Biochemist: The target is an HPr family phosphocarrier protein from Pseudomonadota, with this sequence: MNRCIRMVTIENKRGLHARASMAFVTLATAQPVELTVEKDGNTASGTSILDLMMLGAAKGDTISISAEGDGADGAVQALVALVEARFNEE

The starting design, a minibinder, is: SLKSRIKFFKEFKKAIKENPDNEEISVLMKILKEYGAKEKPALKKALEKLEKGDDSADISEEEINAIFDILDENDEEIDEKFKKELEKKRKKQ

Predicted starting complex, target first:
Amino acid sequence: MNRCIRMVTIENKRGLHARASMAFVTLATAQPVELTVEKDGNTASGTSILDLMMLGAAKGDTISISAEGDGADGAVQALVALVEARFNEE
Amino acid sequence: SLKSRIKFFKEFKKAIKENPDNEEISVLMKILKEYGAKEKPALKKALEKLEKGDDSADISEEEINAIFDILDENDEEIDEKFKKELEKKRKKQ
Repeated sequence: MNRCIRMVTIENKRGLHARASMAFVTLATAQPVELTVEKDGNTASGTSILDLMMLGAAKGDTISISAEGDGADGAVQALVALVEARFNEE
Repeated sequence: SLKSRIKFFKEFKKAIKENPDNEEISVLMKILKEYGAKEKPALKKALEKLEKGDDSADISEEEINAIFDILDENDEEIDEKFKKELEKKRKKQ
């Protein structure tokens, strides 16, 4: 069972607002596996902009990013890298 | 940076092309077009290139920056409009 999960802290000023969620979804859609994001027991599909926004993840909040299947490690790492890069914004 | 903006633009174009029936992308494009109708020709051109979803890499720096300037300047308003419009569409389903 190929499952990967990583915890990452939101560091961009505006958190998972529409622009950041759009960037997340854009990258997640290109992955060979489906991504799941979780915050405080609430889950979001990595390919739904609204789901991600509704998590309410703000700067300083921790989220988990997970996936299952072949390519899960690479997919999770790619999305973690995007979050760590502050979604290429401030 | 312009490099990261170009990368994002190309990936978003691909996502639009590969997901033509995506409800959320459609709503976001509708909202951005409302700004484009009242702003600059570069924004209108950039949105047209995004909507086509072709593989062309001919978007100009001015066009890319126009998209991101609107997103930055209207962040909170765009968030609220996106949520409102999507909720309306899901209620009608």

Where do they meet?

Structural biologist: On a mostly helical face of the target. Its Met22, Ile49, Leu50 and Met53 offer hydrophobic surface, while Arg14, His17, Arg19 and Ser48 offer charges and hydrogen bonds. The binder approaches with helices 1, 2 and 4. Every structure and binding effect we discuss is computed, not measured. Each round makes replacements in the binder and is compared with the template, the best design so far.

Biochemist: Does tyrosine in place of Phe82 do anything to binding at all?

Structural biologist: Yes, it is predicted to weaken it greatly. In helix 4, Phe82 rests against the target's Ile49, Leu50 and Met53. With tyrosine, no reliable bound arrangement emerges. Burying a hydroxyl among hydrophobic side chains is costly, which may be why. The template stays.

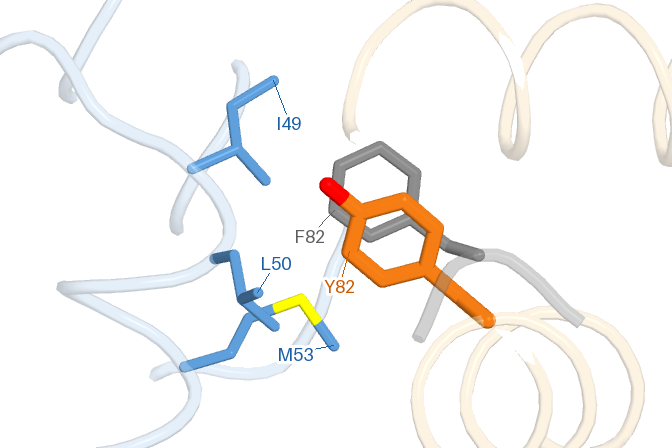
Tyrosine in place of Phe82 near Ile49, Leu50 and Met53, with the old side chain gray, the new one orange and target residues blue. Only one of the repeated predictions is pictured each time, with dashes for its possible hydrogen bonds; the text goes by what most predictions agree on, which may be fewer bonds.

Biochemist: Is the variant with phenylalanine in place of Ala15 a stronger binder?

Structural biologist: Yes, stronger in the prediction. The small helix 1 alanine only grazes the target's Thr26, whereas the ring reaches Val25, Thr26 and Thr29. Covering their methyl groups probably outweighs the contacts lost elsewhere, binder Ser4 with target Asn88 and binder Phe82 with target Leu50. This becomes the template.

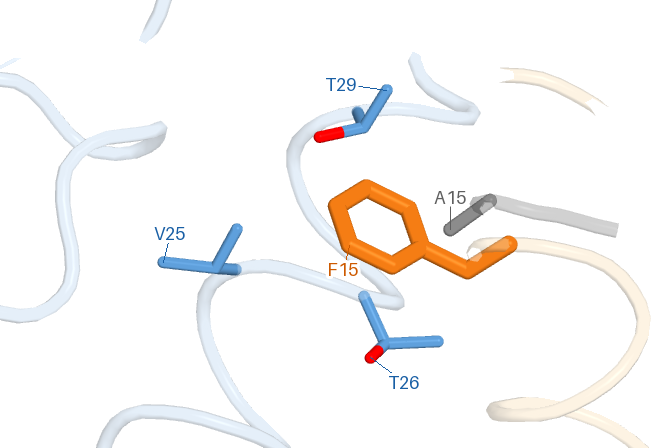
Phenylalanine in place of Ala15, with the target's Val25, Thr26 and Thr29.

Biochemist: What would you expect from arginine in place of Phe68?

Structural biologist: Probably weaker binding. The helix 4 ring lies against the target's Arg19, and aromatic faces suit arginine well. The replacement puts a positive charge there instead. Repulsion is the likely cost, even though binder Arg5 no longer sits close to Arg19. Phe68 stays.

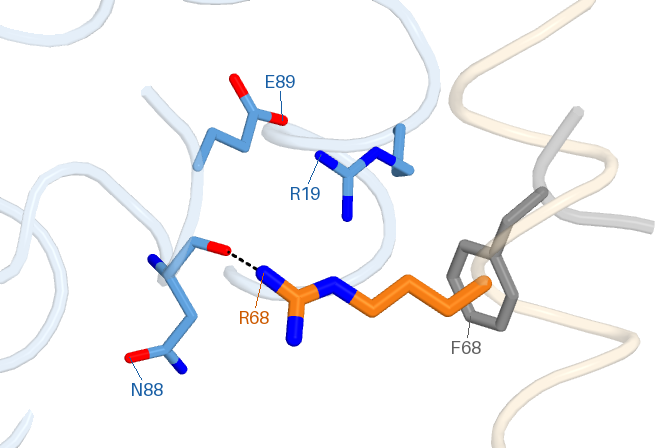
Arginine in place of Phe68, with the target's Arg19, Asn88 and Glu89.

Biochemist: Do methionine in place of Phe15 and phenylalanine in place of Glu24 leave binding unchanged?

Structural biologist: No, predicted binding falls sharply, and the binder cannot be placed with confidence. The template's Phe15 covers the target's Val25, Thr26 and Thr29. Its Glu24, in helix 2, hydrogen-bonds to target Ser48 and the backbone of Ile49 and Leu50, which phenylalanine cannot do. Either replacement could be responsible, and neither is kept.

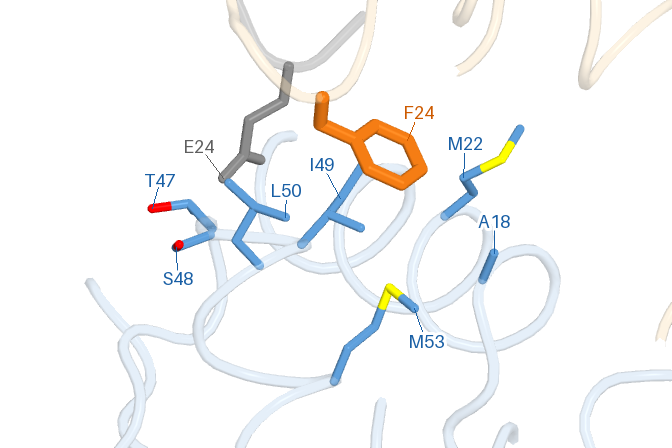
Phenylalanine in place of Glu24, with the target's Ser48, Ile49 and Leu50.

Biochemist: Do tyrosine in place of Phe12 and leucine in place of Asp79 leave affinity intact?

Structural biologist: Yes, computed affinity is about the same. Either ring at helix 1 position 12 meets the target's Met22. In helix 4, leucine gives up aspartate's contact with target His17 and hydrogen bond to the Ala18 backbone, but lies against Met53 and Met54. Binder Arg90 also loses its salt bridge to target Asp51. Added hydrophobic packing may offset the polar losses. The template stays.

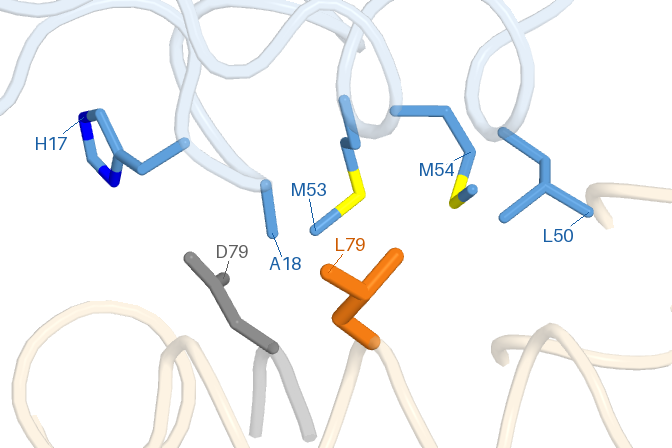
Leucine in place of Asp79, with the target's His17, Ala18, Met53 and Met54.

Biochemist: Do tyrosine in place of Phe8 and threonine in place of Asp79 affect binding at all?

Structural biologist: Yes, they are predicted to weaken it. In helix 1, Phe8 touches the target's Met22 and Ala23. Tyrosine leaves Met22, keeps Ala23, reaches target Leu82 and hydrogen-bonds to Asn88. Threonine retains only target Met53, perhaps losing aspartate's hydrogen bond without leucine's compensating bulk. Their effects cannot be separated, and both are dropped.

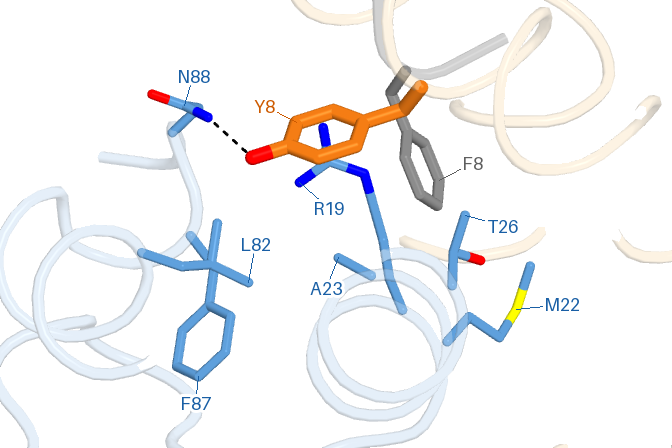
Tyrosine in place of Phe8, with the target's Met22, Ala23, Leu82 and Asn88.

Biochemist: Does glutamate in place of Asn19 make a stronger binder?

Structural biologist: No, a weaker one, as modelled. Both side chains merely brush the target's Thr29 from a binder loop, so the contacts do not explain the drop. Asn19 stays.

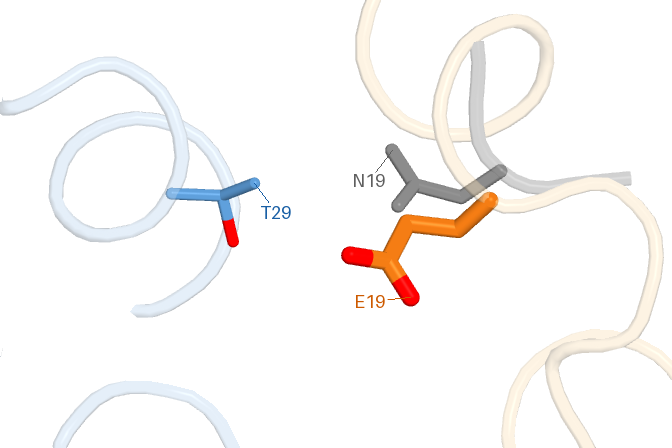
Glutamate in place of Asn19, with the target's Thr29.

Biochemist: What should methionine in place of both Phe8 and Leu71 do to binding?

Structural biologist: Probably strengthen it. Met8 trades the target's Met22 and Ala23 for Arg19 and Asn88. In helix 4, Met71 settles against Arg19, where this template's leucine has no lasting contact. Binder Phe12 picks up target Ala23, and binder Arg5 is no longer close to Arg19's like charge. Flexible chains may fit better around that arginine, though neither earns individual credit. Both enter the template.

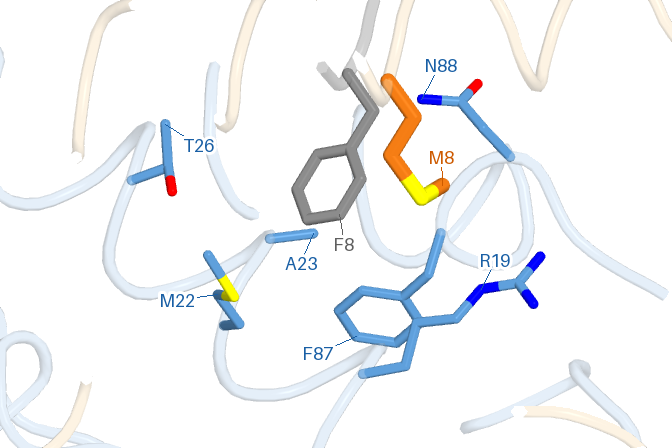
Methionine in place of Phe8, with the target's Arg19, Met22, Ala23 and Asn88.

Biochemist: Is binding unchanged with threonine in place of Leu32, asparagine in place of Asp69 and isoleucine in place of Lys83?

Structural biologist: No, predicted binding goes up. Positions 32 and 69, in helices 2 and 4, have no consistent hold on the target before or after. In helix 4, Lys83 lies across the target's Leu50, Met53 and Met54, and isoleucine keeps Leu50 and Met53 without bringing a charge. Binder Leu28 and Met29 also close onto target Met22, with Leu28 reaching Ala18. Better hydrophobic matching or subtle repacking could explain the gain. All three are carried forward.

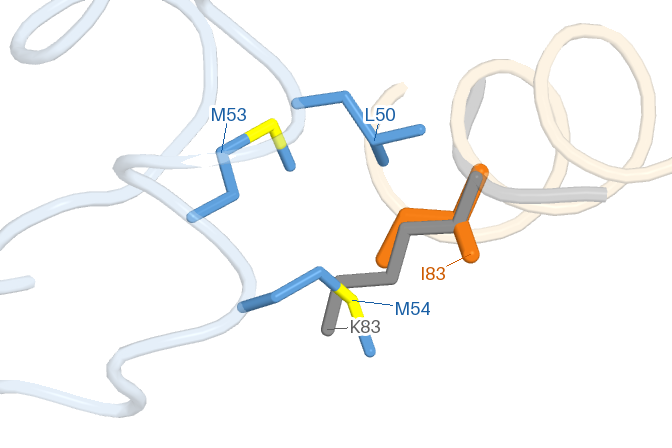
Isoleucine in place of Lys83, with the target's Leu50, Met53 and Met54.

Biochemist: Does affinity stay intact with methionine in place of Glu11?

Structural biologist: No, computed affinity drops. Methionine presses on the target's Thr26, which the helix 1 glutamate hardly reaches. But binder Met8, Leu28 and Met29 lose target Asn88, Ala18 and Met22, respectively. The local gain seems to cost more elsewhere, so Glu11 stays.

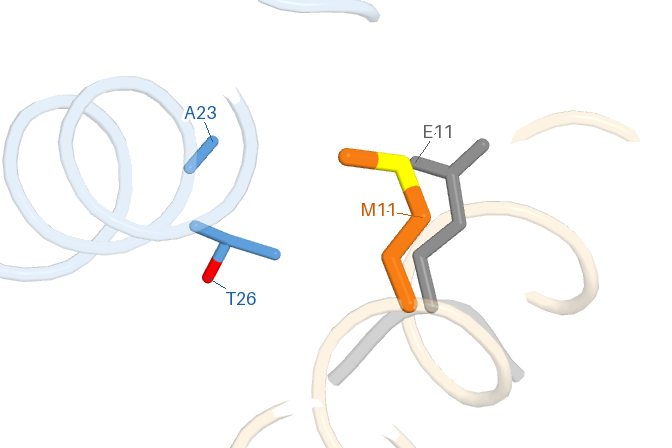
Methionine in place of Glu11, with the target's Ala23 and Thr26.

Biochemist: Do asparagine in place of Phe68, glutamate in place of Met71 and leucine in place of Phe82 do anything to binding?

Structural biologist: Yes, they weaken it severely in the prediction. Asn68 largely lets go of the target's Arg19. Glu71 swaps packing for a salt bridge to that arginine and a hydrogen bond to target His17, but binder Asp72 loses its own bridge to Arg19. Leu82 keeps target Met53 and gains Ala18 while abandoning Ile49 and Leu50. The new polar bonds apparently cannot repay the lost packing. None is kept.

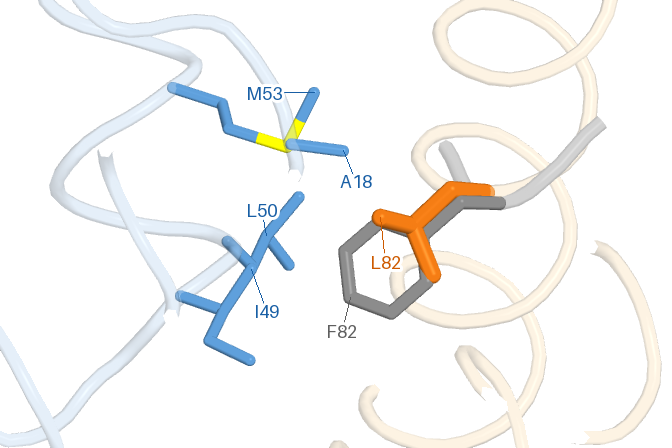
Leucine in place of Phe82, with the target's Ala18, Ile49, Leu50 and Met53.

Biochemist: Is the binder stronger with leucine in place of Asp75, asparagine in place of Asp79 and alanine in place of Leu86?

Structural biologist: No, it is predicted to be far weaker. In this template, both helix 4 aspartates form salt bridges with the target's Arg14, and both bridges vanish. Leu75 still touches target Arg14 and His17 but loses the His17 hydrogen bond. Asn79 keeps the bond to target Ala18, and Ala86 still meets target Leu50. Leaving Arg14 without those acidic partners is a plausible cause, though it is not isolated. The template stays.

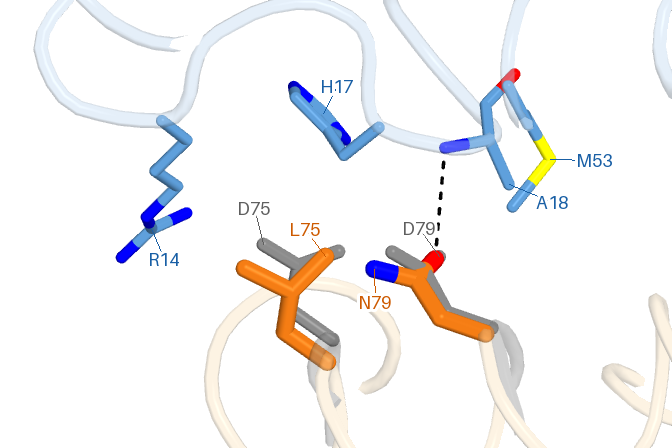
Leucine in place of Asp75 and asparagine in place of Asp79, with the target's Arg14, His17, Ala18 and Met53.

Biochemist: What would you expect from alanine in place of Ser4 and isoleucine in place of Tyr35?

Structural biologist: Probably little change in binding. Alanine touches the target's Asn88 from helix 1 as serine does, suggesting the hydroxyl is dispensable. Neither residue at helix 2 position 35 steadily engages the target. Binder Ile83 loses target Leu50 without evident cost. Neither replacement is adopted.

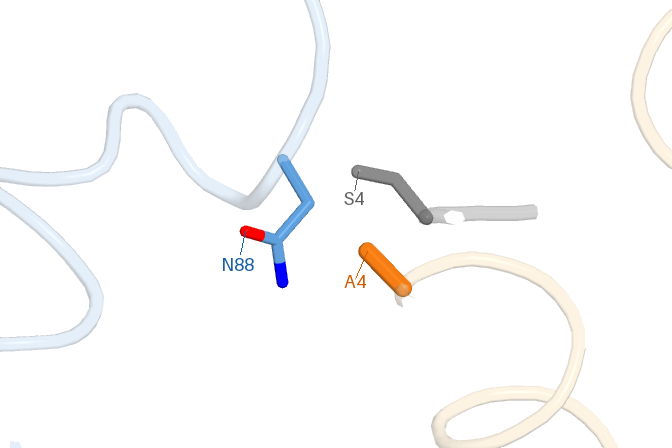
Alanine in place of Ser4, with the target's Asn88.

Biochemist: Do tryptophan in place of both Glu24 and Ile25, and tyrosine in place of Phe82, leave binding unchanged?

Structural biologist: No, modelled binding goes down steeply, and the binder shifts position. Trp24 touches the target's Met22 but forfeits the hydrogen bonds to Ser48 and the Ile49 backbone. Its helix 2 neighbour Trp25 loses isoleucine's hold on target Met22 and Ile49. Tyr82 leaves target Leu50 and adds Ala18 and Met22. Crowding may contribute, and tyrosine already fares badly alone. The template stays.

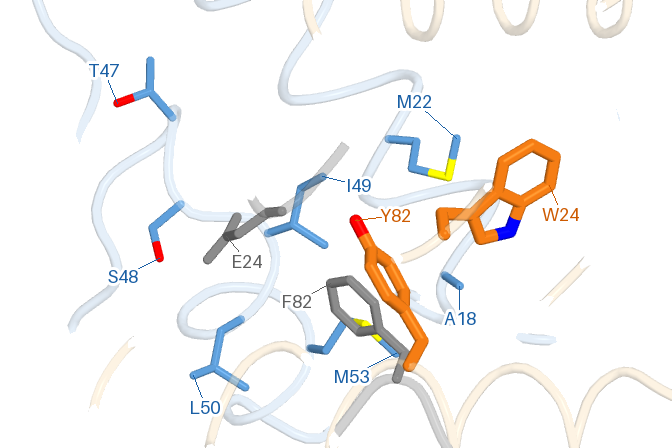
Tryptophan in place of Glu24 and tyrosine in place of Phe82, with the target's Met22, Ser48, Ile49, Leu50 and Met53.

Biochemist: Do histidine in place of Met8 and leucine in place of Phe15 preserve affinity?

Structural biologist: No, predicted affinity drops. Histidine keeps the contact with the target's Asn88 and adds a hydrogen bond. Leucine retains target Thr26 and Thr29 but misses Val25, and binder Asp79 loses its bridge to target Arg14. The ring's longer reach may matter, although histidine could share the blame. Both are dropped.

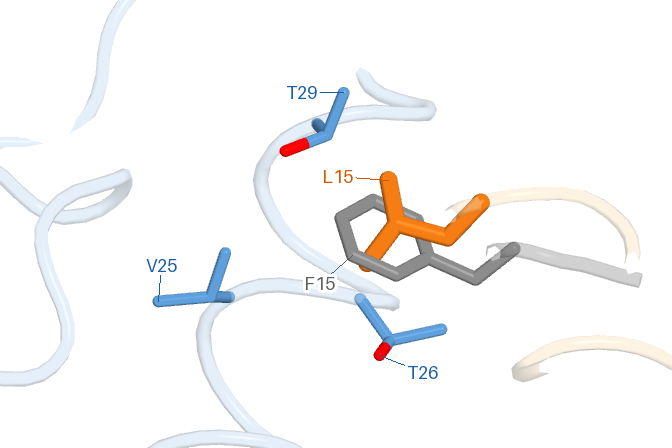
Leucine in place of Phe15, with the target's Val25, Thr26 and Thr29.

Biochemist: Do leucine in place of Ile25 and aspartate in place of Glu76 change binding at all?

Structural biologist: Not really, the prediction is neutral. Leucine keeps the target's Met22 but loses Ile49. In helix 4, Asp76 forms a salt bridge with target Arg14, which glutamate only skims, while binder Asp79 loses its own. That looks like an exchange of partners, and the template stays.

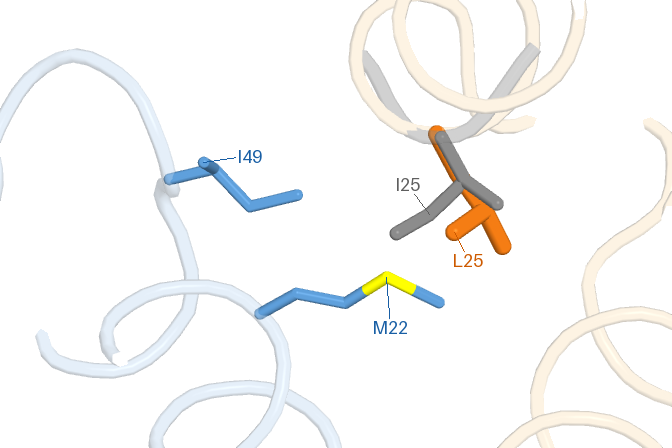
Leucine in place of Ile25, with the target's Met22 and Ile49.

Biochemist: Which design comes out best?

Structural biologist: The template carrying Met8, Phe15, Thr32, Asn69, Met71 and Ile83. It is predicted to bind far better than the start, with a confidently modelled interface. Its sequence is: SLKSRIKMFKEFKKFIKENPDNEEISVLMKITKEYGAKEKPALKKALEKLEKGDDSADISEEEINAIFNIMDENDEEIDEKFIKELEKKRKKQ

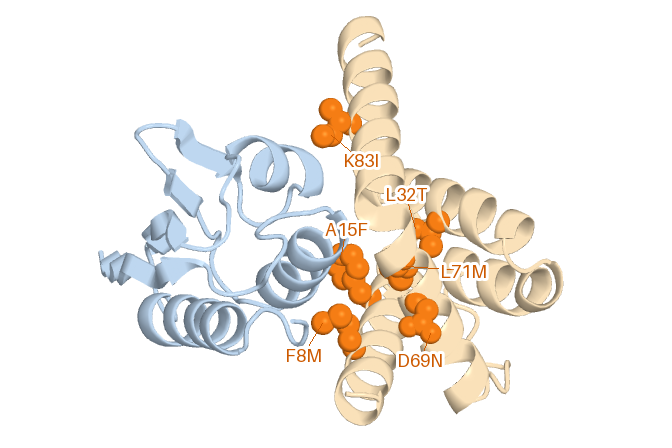
The final complex, with the target pale blue, the binder pale orange and side chains differing from the start as orange spheres.

Biochemist: So what does this target want from a binder?

Structural biologist: The predictions favor broad hydrophobic cover with well-placed acids. Binder Phe15 spans the target's Val25, Thr26 and Thr29. Binder Phe82, Ile83 and Leu86 cover the patch formed by target Ile49, Leu50 and Met53, while nonpolar residues at binder positions 12, 16, 25, 28 and 29 surround target Met22. Target Arg19 suits packing from binder Phe68 and Met71, with a salt bridge from Asp72. Methionine at binder position 8 is favored together with Met71.

They also favor keeping binder Glu24 for target Ser48 and the neighbouring backbone, and acids around binder positions 75 and 79 for target Arg14 and His17, though that evidence comes from combined replacements. They argue against a hydroxyl on the ring at binder position 82, a positive charge facing target Arg19, bulky aromatics at binder positions 24 and 25, and new contacts won at the expense of existing packing.